Substitutions in a nanobody against 7,8-dihydroneopterin aldolase

The target is 7,8-dihydroneopterin aldolase, an enzyme of folate biosynthesis.

Target sequence: MIVKQSKILLNNLRFHAFHGVLPQERVVGNDYVVSLDIACDLAKAMQSDDVGDTLNYAEVYQVVAAEMNEPCNLLEFLAGRMGSRLLETFPQIDELTLRIVKHNPPMGADCDGAGVEVHLINDKTELQTSVLS

Starting nanobody: QVQLQESGGGLVQAGGSLRLSCTTSGFTDRIIADSWFRQAPGEEREFVGAINWSTGDTDYADSVKGRFTISRDNAKNTFYLQMNSLKTEDTAVYYCARAGIDSEGAYKLVWGQGTQVTVSS

The site on the target combines helical residues P23, Q24, R26, V27, V28 and N69 with loop residues F18, V21, L22, E70 and P71. Numbering runs sequentially along each chain and follows no antibody scheme. Every outcome is computed from a predicted structure of the interface, and neither is measured. Each mutant is built on and compared with the baseline, the best design so far.

1. The first mutant pairs G105K with Y107M in CDR3. Binder G105 grazes target N69 and E70, while Y107 rests against target F18, R26 and P71, hydrogen-bonds to the R26 backbone and shares a backbone-to-backbone hydrogen bond with N69. The result is a large predicted loss. The mutant cannot be placed reliably on the target. Removing the well-connected tyrosine is the likelier cause, although the lysine may contribute.

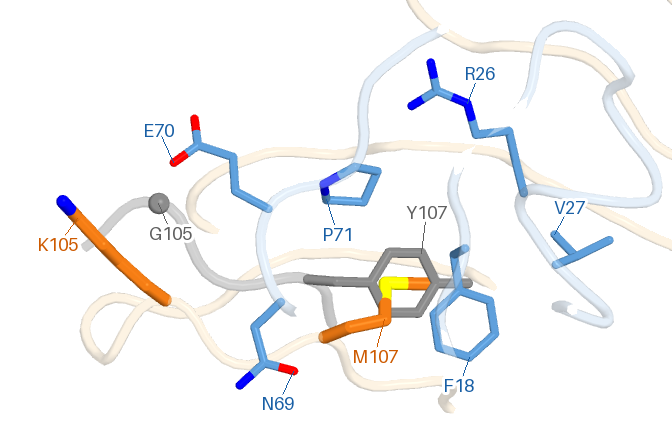
Y107M and G105K near target F18, R26, N69, E70 and P71, with old side chains in gray, new ones in orange and target residues in blue. Each close-up shows one of several predicted models, with close polar atoms joined by dashes; some don't hold up in repeat predictions, and the text doesn't count them.

2. T58G in CDR2 comes with I101L in CDR3. The threonine brushes target P23, and the isoleucine lies against target P71. Together they give a predicted loss. Both new residues keep those contacts, but binder Y107 stops packing against target R26. A looser CDR2 backbone or a differently branched side chain in CDR3 could be responsible.

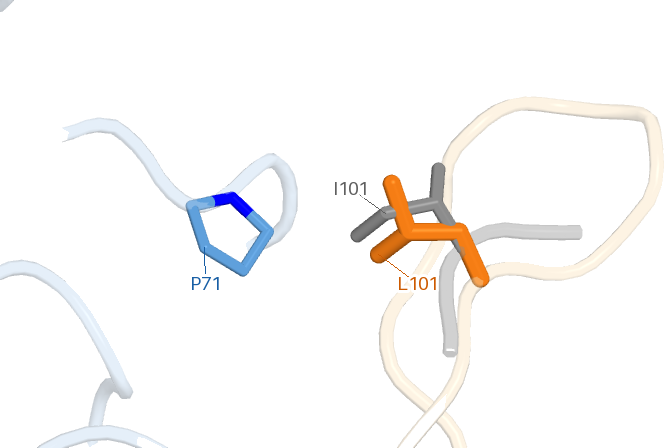
I101L beside target P71.

3. D59N alters a CDR2 aspartate that touches target P23 and hydrogen-bonds to the backbone of target Q24. A large predicted loss follows, and no dependable binding arrangement emerges. Asparagine is nearly the same size but neutral, which suggests that the charged carboxylate matters, perhaps as a stronger acceptor for a backbone NH.

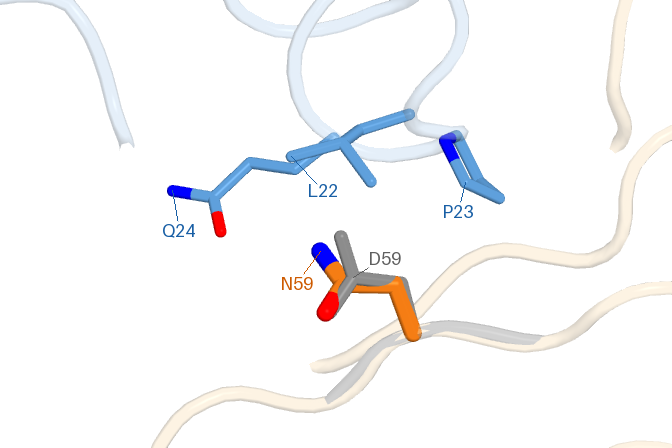
D59N, laid onto the baseline's pose, with target L22, P23 and Q24.

4. A106K and Y107H change neighbouring CDR3 residues. The alanine only skims target N69, whereas the tyrosine engages target F18, R26, N69 and P71. This mutant shows a predicted loss. K106 finds no lasting partner, and H107 keeps F18 and the R26 backbone bond but gives up the other contacts. Target V27 now meets binder A99 and L109 and leaves binder F47. The smaller ring probably spans the site less well, though its effect cannot be separated from the lysine's.

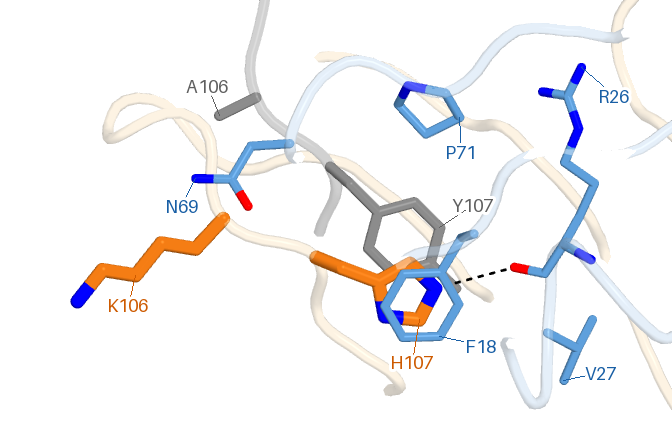
Y107H and A106K with target F18, R26, V27, N69 and P71.

5. L109D replaces a CDR3 leucine in faint contact with target V27. It brings a predicted loss. The nanobody settles into a different pose, with D109 just reaching the target's P106 and M107. A plausible reading is that a carboxylate, which is costly to strip of water, suits the edge of the nonpolar V27 patch poorly.

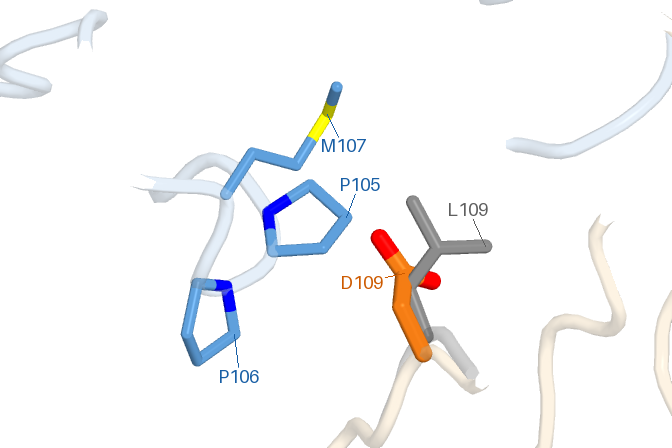
L109D, with the old binder laid onto the new pose, near target P105, P106 and M107.

6. G105A adds a methyl group to the CDR3 glycine that grazes target N69 and E70. The outcome is a predicted gain, and this mutant becomes the baseline. Alanine touches the same residues just as lightly, so its contacts do not explain the result. Because alanine allows fewer backbone conformations than glycine, it may steady the loop that carries binder Y107.

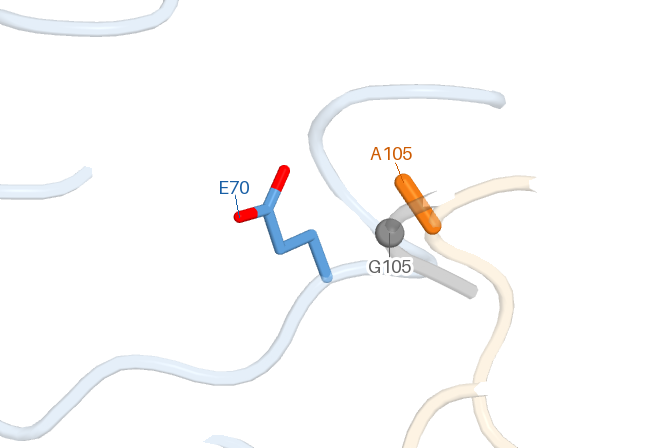
G105A beside target E70.

7. Y107W enlarges the ring at a position that, in this baseline, lies against target F18 and P71 and bonds to the backbones of target R26 and N69. The substitution produces a predicted loss. Tryptophan retains most of this and adds target V27, but the N69 bond disappears and binder I32 loses contact with P71. The bulkier ring may push the loop out of register, so touching more of the target need not help.

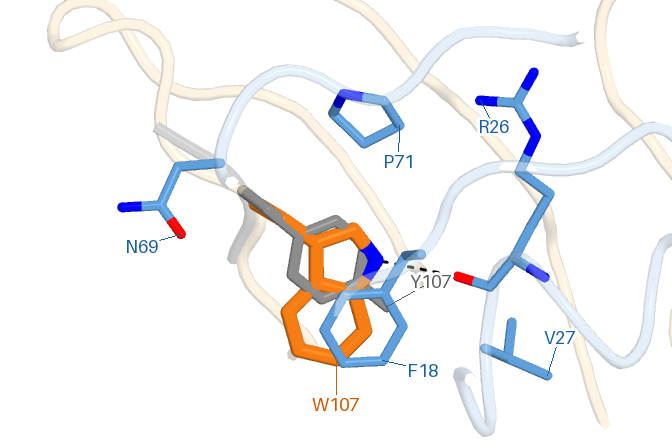
Y107W among target F18, R26, V27, N69 and P71.

8. Y107T puts a short, branched side chain in place of the same tyrosine, the partner of target F18, R26, N69 and P71. Here the predicted loss is large, and the model yields no trustworthy pose. Threonine still has a hydroxyl, but it presumably lacks both the reach to deliver it and the flat surface to cover F18 and P71.

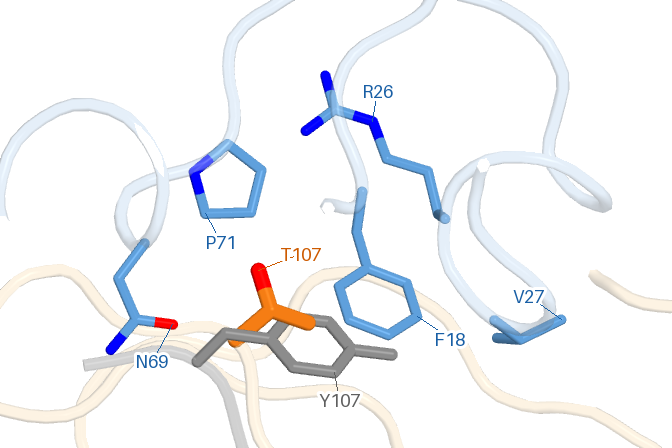
Y107T, laid onto the baseline's pose, with target F18, R26, V27, N69 and P71.

9. S54D changes a CDR2 serine that has no consistent contact with the target. A predicted gain results, and D54 joins A105 in the baseline. The aspartate forms a salt bridge with target R26. Binder N52 gains a hydrogen bond to the backbone of target V21 and contact with target P23, while binder I32 trades its packing against R26 for a backbone hydrogen bond to it. Pairing with the arginine's positive charge likely draws this part of CDR2 onto the site.

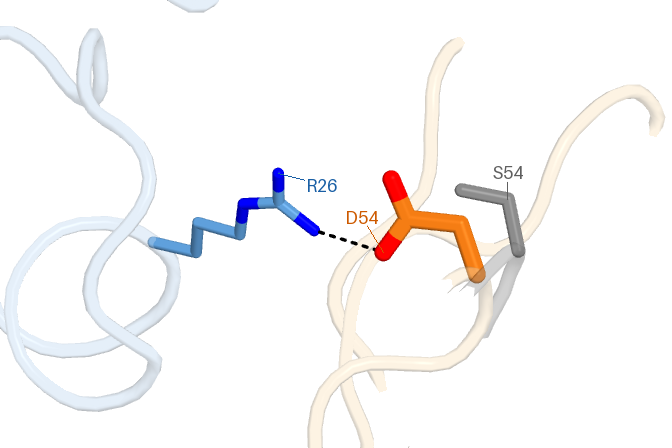
S54D beside target R26.

10. N52E is combined with A105G. Binder N52 sits against target P23 and R26 and hydrogen-bonds to R26 and the target's V21 backbone, while A105 now rests on target E70. The pair causes a large predicted loss. E52 keeps only P23, and G105 merely brushes target N69 and E70. Target R26 also loses its salt bridge to D54 and its hydrogen bond to I32. Glutamate is longer than asparagine and lacks its hydrogen-bond donor, which probably unravels this network, though the returning glycine may share the blame.

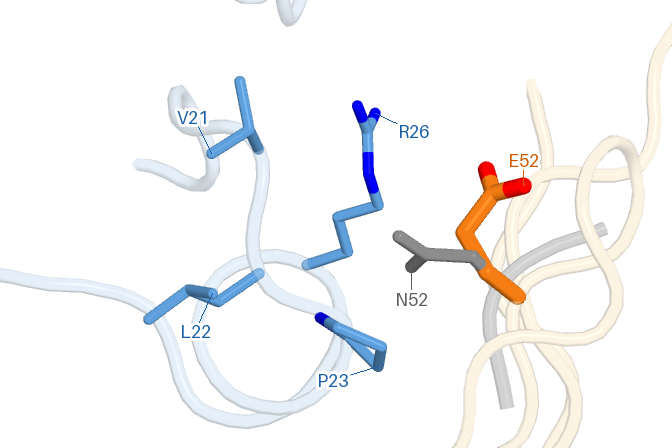
N52E with target V21, L22, P23 and R26.

11. I32L in CDR1 accompanies T55D in CDR2. The isoleucine touches target P71 and bonds through its backbone to target R26, and the threonine has no regular target partner. This is a predicted gain, so both substitutions are carried forward. L32 lies against R26 and P71 without the backbone bond, and D55 makes no lasting contact. New packing appears between binder D57 and target P23, binder D59 and target Q24, and binder Y107 and R26. Leucine may fit more snugly, or the added negative charge may favor the arginine from a distance, but neither is tested alone.

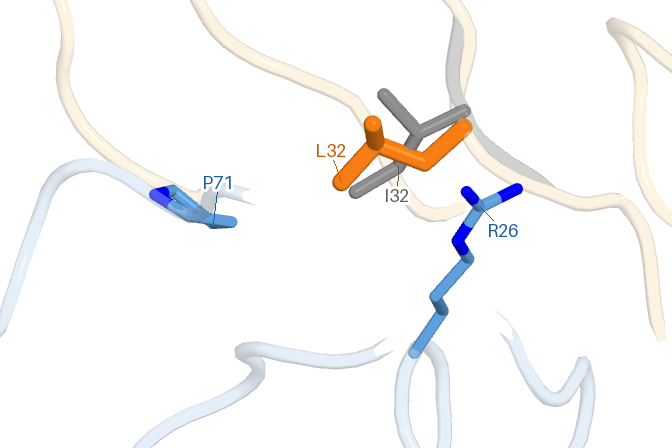
I32L with target R26 and P71.

12. A99V enlarges a CDR3 alanine that lightly touches target R26 and V27. Against the updated baseline, it registers a predicted loss. Valine does press against V27, but binder L32 and Y107 stop packing against R26, and binder F37 parts from target V28. The extra bulk seems to act as a wedge, improving its own contact at its neighbours' expense.

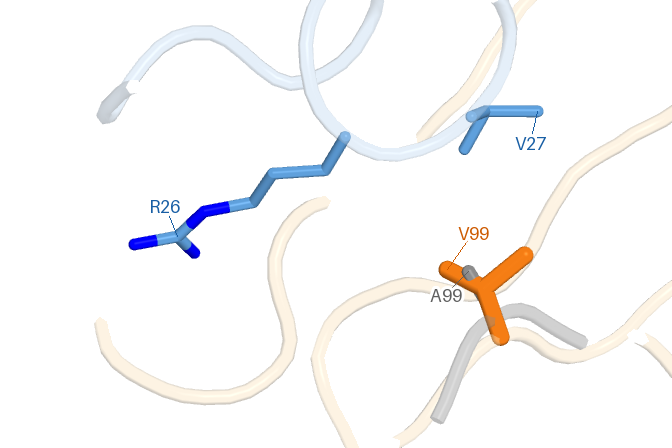
A99V beside target R26 and V27.

13. I101D and L109K introduce charges into CDR3, where the isoleucine covers target P71 and the leucine skims target V27. The combination leads to a predicted loss. K109 hydrogen-bonds to the V27 backbone, but D101 hardly reaches P71. Target R26 loses its packing with binder L32 and N52 as well as its salt bridge to D54. The new hydrogen bond apparently cannot repay these costs, which could stem from either substitution.

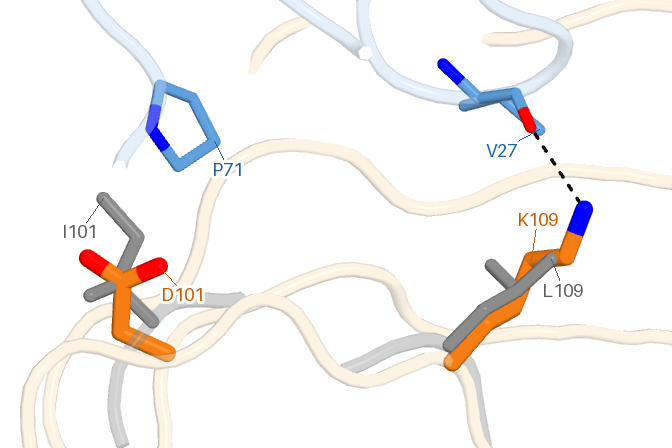
L109K and I101D with target V27 and P71.

14. A105N places a polar amide where the binder's alanine meets target E70. The prediction is essentially unchanged, and the baseline keeps alanine. Asparagine rests on E70 in the same way. This fits the idea that the position benefits more from a less flexible backbone than from a particular side-chain interaction.

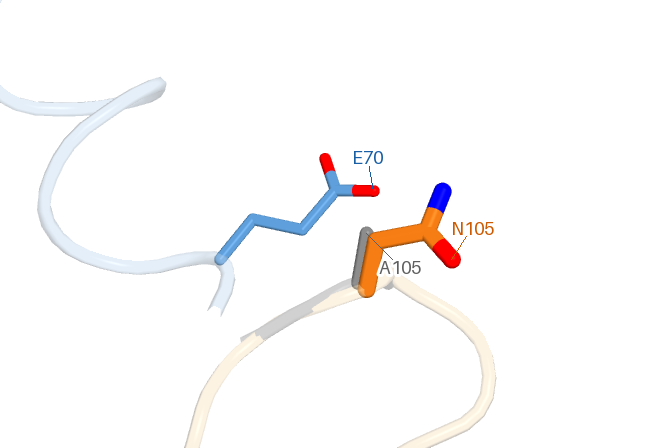
A105N beside target E70.

15. Y107K swaps in a flexible, positive side chain for the ring that contacts target F18, R26 and P71, in a residue also bonded to the R26 and N69 backbones. The mutant comes out as a predicted loss. Lysine keeps only F18 and bonds to the backbone of target V27 instead. That valine gains binder A99 but loses F47 and A50, and binder D57 leaves target P23. A slender chain can probably replace only part of the ring's surface.

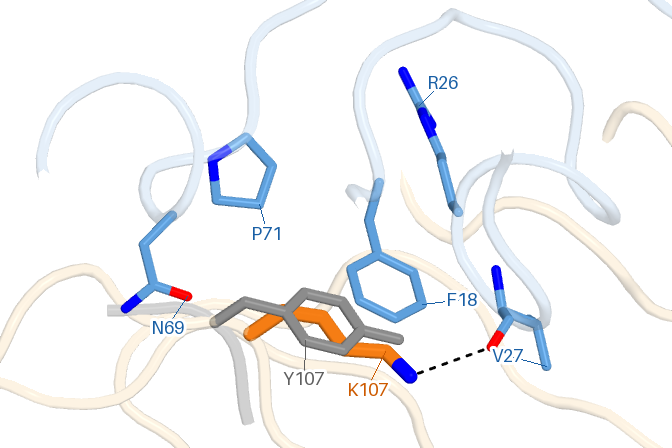
Y107K among target F18, R26, V27, N69 and P71.

16. A50L lengthens a CDR2 alanine that sits against target P23 and V27. The predicted loss is large, with no reliable placement of the nanobody. Although leucine is a chemical match for these nonpolar residues, there is probably too little room for it.

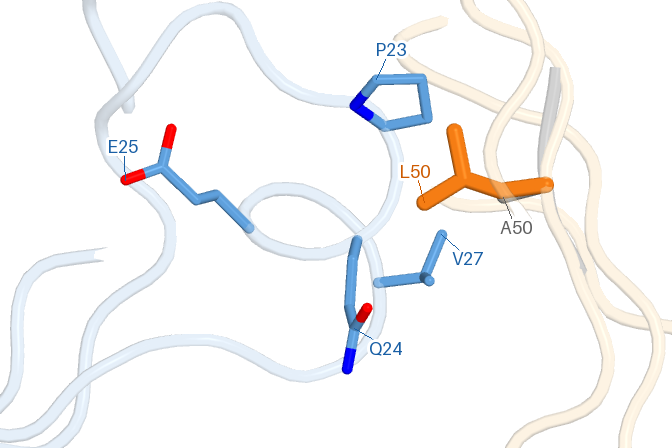
A50L, laid onto the baseline's pose, with target P23, Q24, E25 and V27.

The best design overall is mutant 11, which carries I32L, S54D, T55D and G105A. It shows a large predicted gain over the start, and its interface is modelled with confidence.

Final nanobody: QVQLQESGGGLVQAGGSLRLSCTTSGFTDRILADSWFRQAPGEEREFVGAINWDDGDTDYADSVKGRFTISRDNAKNTFYLQMNSLKTEDTAVYYCARAGIDSEAAYKLVWGQGTQVTVSS

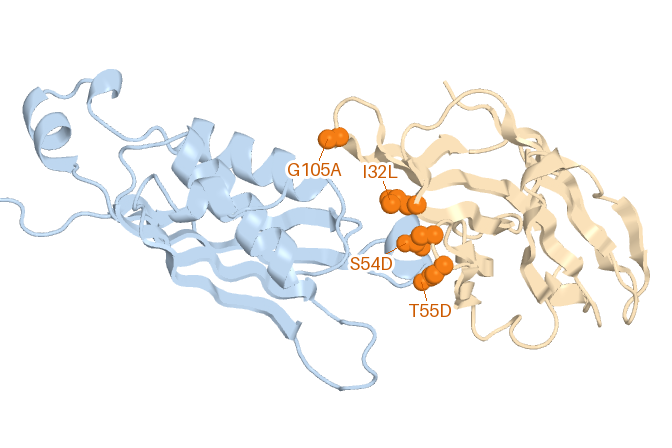
The whole final complex, with the target in pale blue, the binder in pale orange and the side chains that differ from the start as orange spheres.

Against this target, the predictions favor a binder that surrounds R26 and covers the nonpolar surface on either side. Binder position 107 does best with tyrosine, which spans target F18, R26 and P71 while bonding to the R26 and N69 backbones. In CDR2, the favored residues are aspartate at 54 for target R26, aspartate at 59 for the target's Q24 backbone and, less certainly, asparagine at 52 for target V21 and R26. Binder F37 and F47 cover target V27 and V28, though neither is varied here. Binder L32 and I101 supply nonpolar contact with target P71, but the evidence for them, as for D55, comes from paired substitutions.

The predictions also favor small side chains at binder positions 50 and 99, and alanine or asparagine over glycine at 105. They argue against replacing the binder's Y107, neutralizing its D59, or putting aspartate at 109 beside target V27, and they suggest caution with charge at 101. An added contact is a poor bargain in these models when it disturbs the network around target R26.